# Side-chain changes in a minibinder against ClpS

The site on the Bacteroidota protease adaptor ClpS posed a problem of mixed chemistry. A helical face presented aliphatic, aromatic and amide side chains, while the neighbouring strands placed an aspartate among lysines. A binder had to cover the nonpolar patches while accommodating charges of both signs.

Target sequence: MNADYINNPKMDEASSKRGGLNKFLILHNDDFHTFDYVVDALVEVCNHDSAQAEQCAYIAHYKGKCDIKKGRFDKLNVMKQELLEKELIVTIE

Starting binder, 85 residues: GLQKVIDEKLDKFETAMVDAMDDDADPKTKEFGKASTAFFLLFMEKAMSGKLDEKLAKKMLKALKKAAKNGDAKLLRKELEKFAQ

This is the structural model for those sequences.
């Protein structure tokens, strides 16, 4: 990390580039895919167990969106691209 | 109403779930998140089958709030078994 982070308590453990801010991979609700399609995609791409994937799908349905993973951008971006290939609506924020 | 009660607590379920799916999360966090997910699915099953009125919803969510104070997966699973009857 450069000098801009010296006095940032949030970044004390993140002095290495690996430990930067966590991002969130976000699933947005859509009206085109079945519940089971979404669940199967999350299990396959994000390595959720079935119960976790079901919860994500329910929350996205009721709230319009659901955080489905947190982590470093590089890791999340691989998952995002795979989910986009499955035509799901996903963002990283 | 019942929908408002559900909406207020979805964020807490979501937070517990996402924290548990962090590869670096400690075992206590992972276990509470798994218990929270199981509790959520039971809650939704009751809602969809017509077995969830506002009184029961408030009882279940009060149990979740109590267990969530300390991430108490054991307490939450005990409550899950009670409500699963």
């Amino acid at each position: 990390m450069n000098a801009d982070y010296i006095n940032n308590p949030k970044m004390d453990e993140a002095s290495s580039k690996r430990g930067g801010l966590n991002k969130f991979l976000i699933l947005h609700n859509d009206d085109f895919h079945t519940f089971d399609y979404v669940v199967d995609a999350l299990v396959e791409v994000c390595n959720h167990d079935s119960a976790q994937a079901e919860q994500c799908a329910y929350i996205a349905h009721y709230k319009g969106k659901c955080d489905i993973k947190k982590g470093r951008f590089d890791k999340l971006n691989v998952m995002k691209q795979e989910l986009l290939e499955k035509e799901l609506i996903v963002t990283i924020e | 109403g019942l929908q408002k009660v559900i909406d207020e607590k979805l964020d807490k379920f979501e937070t517990a779930m996402v924290d548990a799916m962090d590869d670096d999360a400690d075992p206590k966090t992972k276990e509470f998140g798994k218990a929270s997910t199981a509790f959520f699915l039971l809650f939704m099953e009751k809602a969809m089958s017509g077995k969830l009125d506002e009184k029961l919803a408030k009882k279940m969510l009060k149990a979740l709030k109590k267990a969530a104070k300390n991430g108490d997966a054991k307490l939450l699973r005990k409550e899950l078994e009670k409500f699963a009857q």

The binder met this site with two helices and the loop between them. All structures and binding outcomes described here were computed, and none was measured experimentally. Each round was built on, and compared with, the best design so far.

## Round 1: Leu10Glu and Glu14His

In binder helix 1, Leu10 lay against target Lys63. Glu14 formed a salt bridge with that lysine, packed against target Ile59, Cys66 and Asp67, and hydrogen-bonded to the Asp67 backbone. The pair of changes was predicted to weaken binding and was dropped.

Glu10 bridged to Lys63, but His14 touched only Asp67, and binder Asp11 lost its own bridge to Lys63. The relocated carboxylate apparently could not replace the original network.

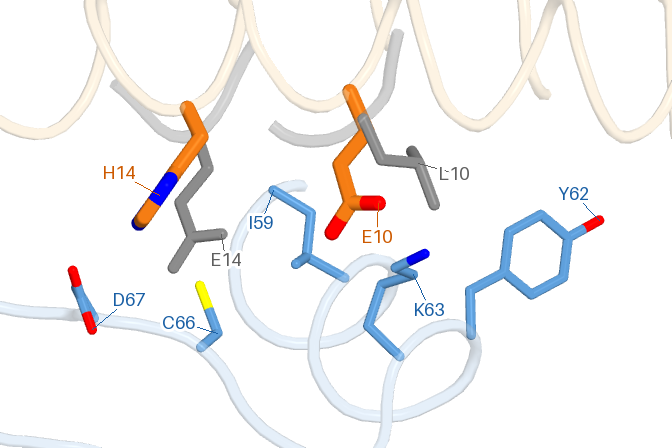
Leu10Glu and Glu14His near target Lys63 and Asp67, with old side chains gray, new ones orange and target residues blue. In every panel, a dashed line is a polar contact in that particular model; the discussion ignores those that don't recur across predictions.

## Round 2: Met17Leu and Met48Lys

Binder Met17, in helix 1, rested on target Gln55 and Cys56, and Met48, in helix 2, on target Tyr58. Computed binding went up, and both changes were kept.

Leu17 added contact with target Gln52, while Lys48 retained the Tyr58 packing and hydrogen-bonded to it. A snugger aliphatic fit, the new polar bond or both may have helped.

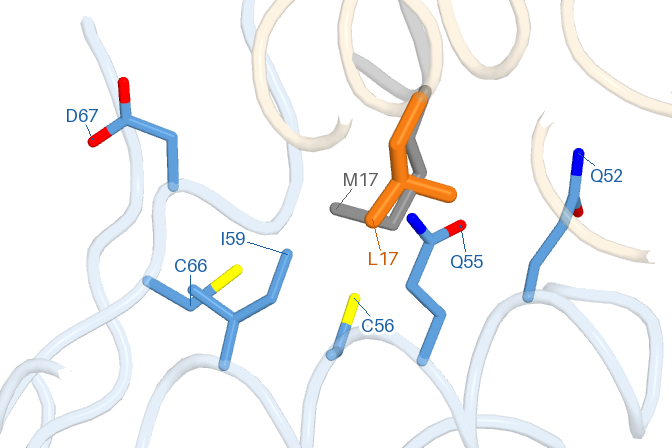
Met17Leu beside target Gln52, Gln55 and Cys56.

## Round 3: Leu17Phe and Ala20Pro

Binder Leu17 contacted target Gln52, Gln55 and Cys56, whereas Ala20 only grazed Gln52. These changes were expected to reduce affinity sharply and were discarded.

Phe17 held only Gln55, Pro20 made no lasting contact, and the bridge from binder Glu14 to target Lys63 disappeared. The ring may have been too bulky, or proline, which lacks a backbone NH, may have distorted the helix.

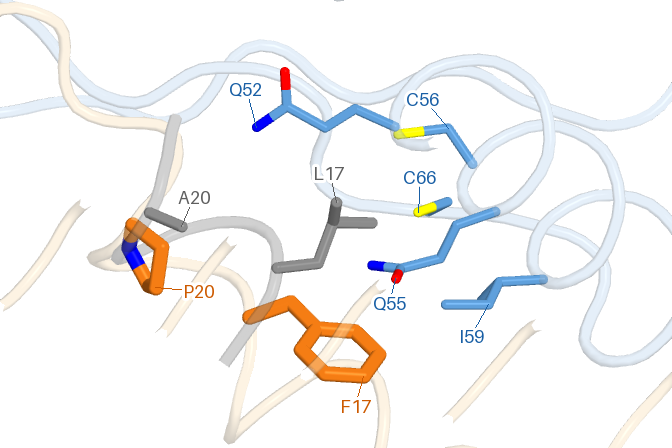
Leu17Phe and Ala20Pro near target Gln52, Gln55 and Cys56.

## Round 4: Asp23Trp and Phe40Leu

Asp23, in the binder's loop, paired with target Lys69 and Lys75, and Phe40, in helix 2, covered target Gln55, Tyr58 and Ile59. Computed binding fell steeply, and neither change was retained.

The complex could not be modelled reliably, so new contacts were unknown. Removing the loop charge or the aromatic ring could each have been costly.

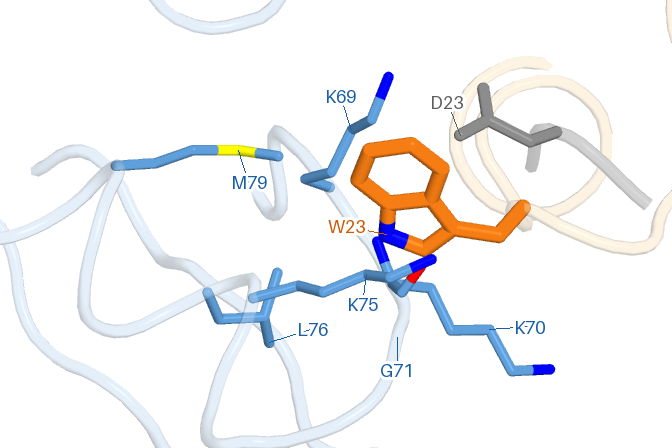
Asp23Trp near target Lys69, Lys75 and Met79.

## Round 5: Leu41Ile

Leu41, in binder helix 2, touched target Ala51, Glu54 and Tyr58. The isomer was predicted to weaken binding, so leucine stayed.

Ile41 reached only Glu54, and binder Phe40 lost target Ile59. Branching next to the backbone probably shortened the side chain's reach and suited the helix less well.

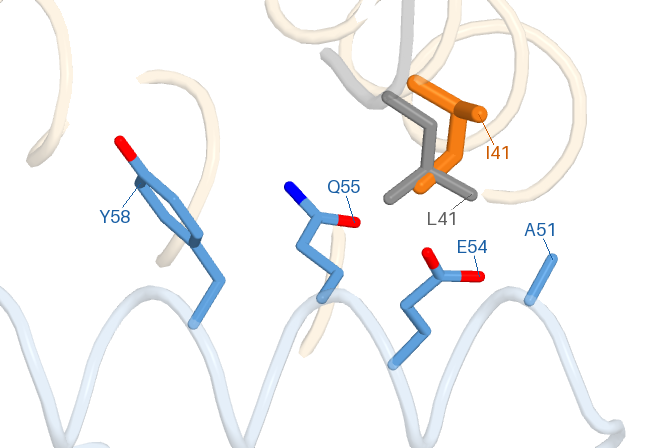
Leu41Ile facing target Ala51, Glu54 and Tyr58.

## Round 6: Leu17Asp and Phe40Tyr

Binder Leu17 sat against target Gln52, Gln55 and Cys56, and Phe40 against Gln55, Tyr58 and Ile59. A large reduction in affinity was expected, and the pair was rejected.

Tyr40 preserved the ring's contacts, but Asp17 made no stable ones, and binder Glu14 slipped off target Ile59 and Cys66. Placing a short, charged group at a packing position seemed the likelier cause, although the tyrosine was never tested alone.

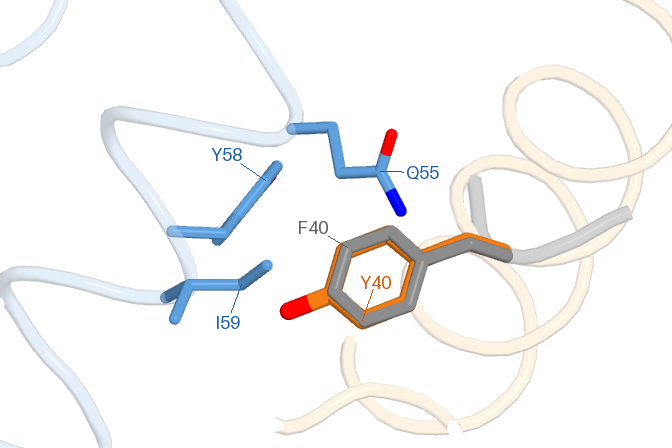
Phe40Tyr against target Gln55, Tyr58 and Ile59.

## Round 7: Lys9Leu

Lys9, in binder helix 1, had no persistent contact with the target. Its replacement was predicted to strengthen binding and was carried forward.

Leu9 also stayed clear of the target. The backbone of binder Phe13 gained a hydrogen bond to target Gln55, while Glu14 and Met21 lost some packing. An indirect effect on the helix was possible, but the contacts gave no clear explanation.

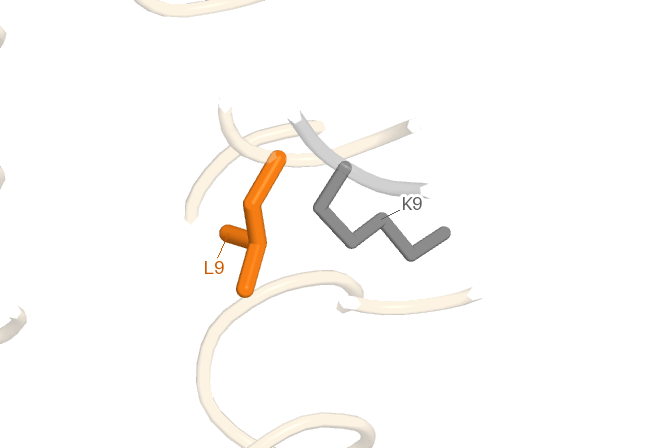
Lys9Leu, with no target residue near enough to be drawn.

## Round 8: Glu14Gln and Phe40Arg

Binder Glu14 linked target Lys63 to the strand at Cys66 and Asp67, and Phe40 lay on target Gln55 and Tyr58. Computed binding dropped greatly, and both changes were abandoned.

No dependable binding arrangement emerged. Glutamine could not form a salt bridge, and arginine brought charge to a largely nonpolar patch, so either might have been responsible.

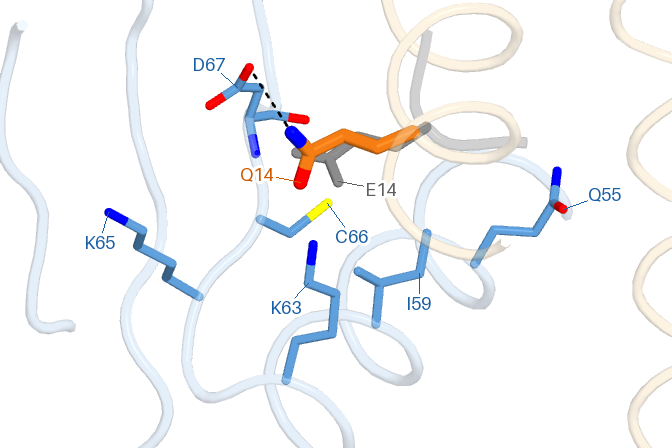
Glu14Gln near target Lys63, Cys66 and Asp67.

## Round 9: Asp22Ile and Met44Gln

Asp22, in the binder's loop, leaned on target Lys70, and Met44, in helix 2, on target Tyr58. The combination was predicted to weaken binding markedly and was set aside.

Ile22 still touched Lys70, and Gln44 kept Tyr58 while hydrogen-bonding to target Glu54. However, binder Asp23 lost its bridge to target Lys69. A disturbed loop or more polar cover over Tyr58 may have outweighed the new bond.

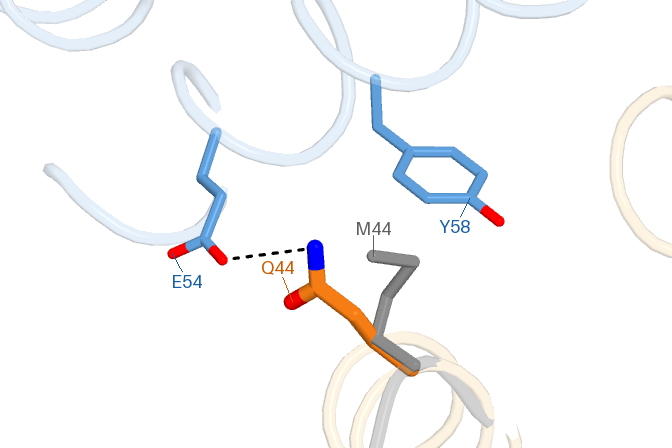
Met44Gln beside target Glu54 and Tyr58.

## Round 10: Leu41Met

In the best design so far, binder Leu41 only brushed target Ala51 and Glu54. Computed binding was essentially unchanged, and leucine was retained.

Met41 packed against Ala51 and target Gln55, and binder Met21 gained contacts, but Phe13 lost its hydrogen bond. Like leucine and unlike isoleucine, methionine is unbranched near the backbone, which may explain why it was tolerated.

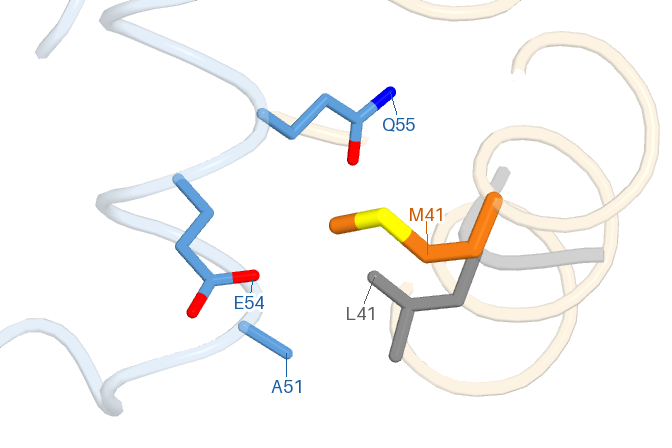
Leu41Met near target Ala51, Glu54 and Gln55.

## Round 11: Asp19Ala and Asp22Glu

Binder Asp19, late in helix 1, formed a salt bridge with target Lys70, against which Asp22 also rested. The changes were expected to reduce affinity substantially and were not kept.

Glu22 maintained its contact, but Ala19 had no steady partner. Loss of the bridge was the simplest explanation, though the longer loop residue could have contributed.

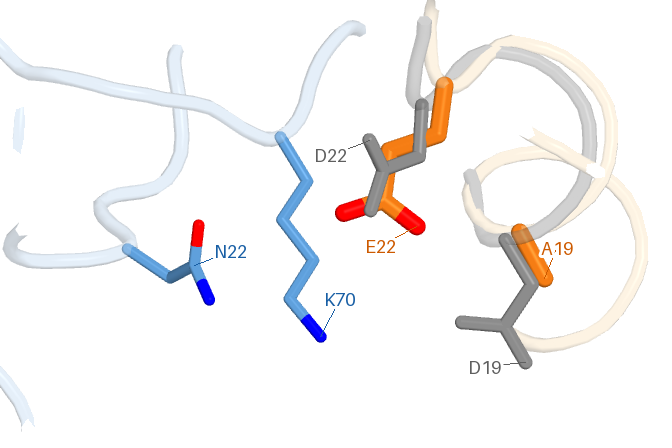
Asp19Ala and Asp22Glu near target Lys70.

## Round 12: Glu14Tyr and Asp23Trp

Binder Glu14 engaged target Lys63, Cys66 and Asp67, while Asp23 paired with target Lys69 and Lys75. Computed binding went far down, and the pair was discarded.

The binder shifted position. Tyr14 touched target Ile59 and hydrogen-bonded to Asp67, while Trp23 packed against Lys69, Lys75 and Met79 and made a backbone hydrogen bond with Lys70. These gains apparently could not repay the salt bridges lost at both positions and at binder Asp11.

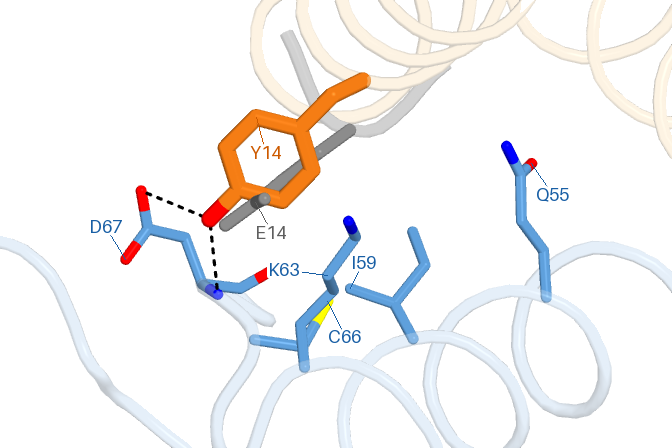
Glu14Tyr near target Ile59, Lys63 and Asp67.

## Round 13: Phe40Met

Binder Phe40 lay across target Gln55 and Tyr58. Methionine was predicted to weaken binding, so the ring remained.

Met40 touched both residues and target Ile59 as well, but binder Val18 lost target Ile68, and Asp23 its bridge to Lys69. A rigid, flat ring probably seated the binder better than a flexible chain did.

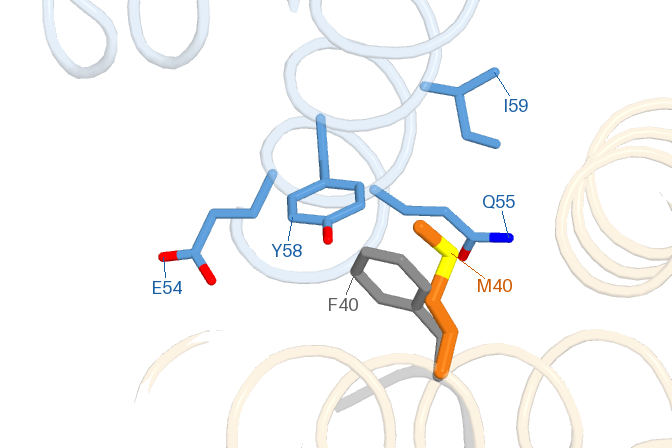
Phe40Met against target Gln55, Tyr58 and Ile59.

## Round 14: Leu10Gln and Val18Asp

In binder helix 1, Leu10 contacted target Tyr58, Tyr62 and Lys63, and Val18 nestled against target Phe24, Asp67, Ile68 and Lys70. Expected affinity was greatly reduced, and both changes were dropped.

Gln10 made no sustained contact, Asp18 sat close to the like charge of Asp67, and binder Glu14 lost its hydrogen bond to that residue's backbone. Lost hydrophobic packing and charge repulsion probably combined.

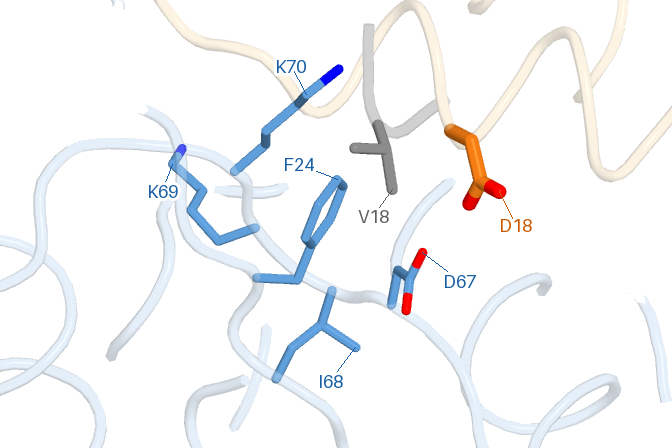
Val18Asp among target Phe24, Asp67, Ile68 and Lys70.

## Round 15: Met21Leu and Lys48Glu

Binder Met21, at the end of helix 1, touched target His48, and binder Lys48 now only skimmed target Glu54. Predicted binding stayed about level, and the changes were not adopted.

Leu21 kept His48, added target Gln52 and hydrogen-bonded through its backbone to Lys69. Glu48 lay loosely near target Tyr58 and Tyr62. Unless opposing effects cancelled, the charge at binder position 48 mattered little.

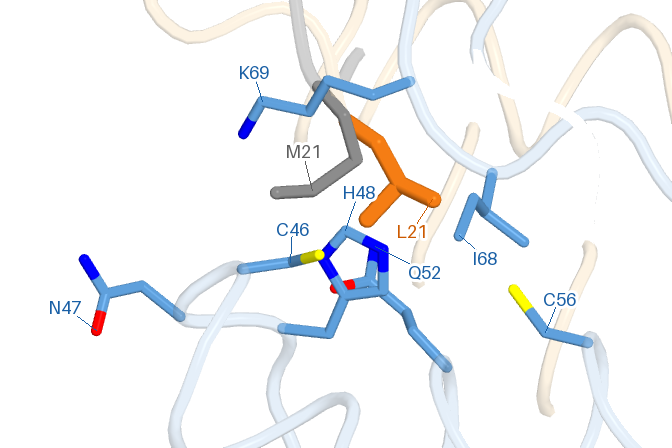
Met21Leu near target His48, Gln52 and Lys69.

## Round 16: Glu31Ala and Ala47Leu

Neither Glu31 nor Ala47, both in binder helix 2, was in steady contact with the target. Together the changes were expected to enhance affinity, and both were kept.

Ala31 remained out of contact, but Leu47 reached target Tyr62. Binder Lys34 also gained a salt bridge to target Asp49, and Phe40 regained Ile59. Covering the tyrosine ring plausibly helped, though an indirect contribution from Ala31 could not be excluded.

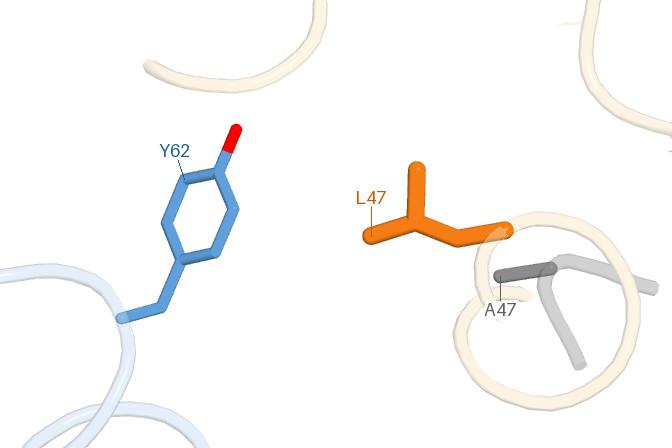
Ala47Leu beside target Tyr62.

## The final design

The best design overall came from round 16 and carried Lys9Leu, Met17Leu, Glu31Ala, Ala47Leu and Met48Lys. It was predicted to bind far more strongly than the starting binder, with a confidently modelled interface.

Final binder: GLQKVIDELLDKFETALVDAMDDDADPKTKAFGKASTAFFLLFMEKLKSGKLDEKLAKKMLKALKKAAKNGDAKLLRKELEKFAQ

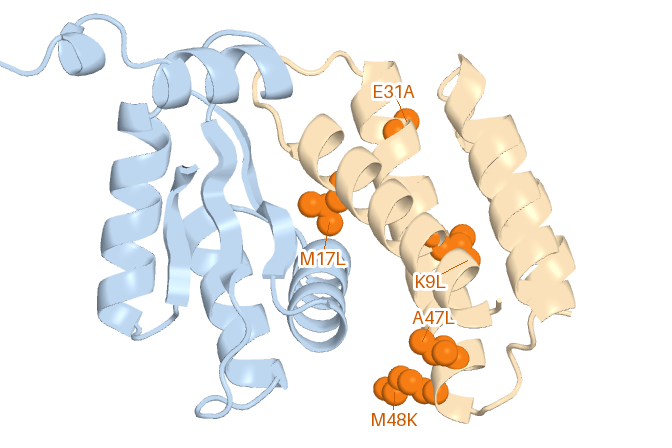
The final complex, with the target pale blue, the binder pale orange and side chains that differ from the start as orange spheres.

## What this target wants from a binder

The predictions favored nonpolar cover of the target's helical face: leucine at binder position 17 against Gln52, Gln55 and Cys56, phenylalanine at 40 over Tyr58 and Ile59, methionine at 44 on Tyr58, and leucines at 10 and 47 against Tyr62. Binder Val18 suited the strand patch around target Phe24 and Ile68.

They also favored carboxylates facing the target's lysines, with binder Asp11 and Glu14 at Lys63, Asp19 at Lys70 and Asp23 at Lys69. Binder positions 21 and 41 accepted leucine or methionine, position 48 seemed to tolerate either charge, and leucine was preferred to lysine at 9, away from the interface.

The predictions argued against removing those carboxylates, placing polar or charged groups at positions 10, 17 and 18, or using phenylalanine at 17, proline at 20, methionine at 40 or isoleucine at 41. Most of these preferences came from paired changes, and only those at 9, 40 and 41 were tested singly. Extra contacts alone did not ensure better computed binding, particularly when a salt bridge was lost.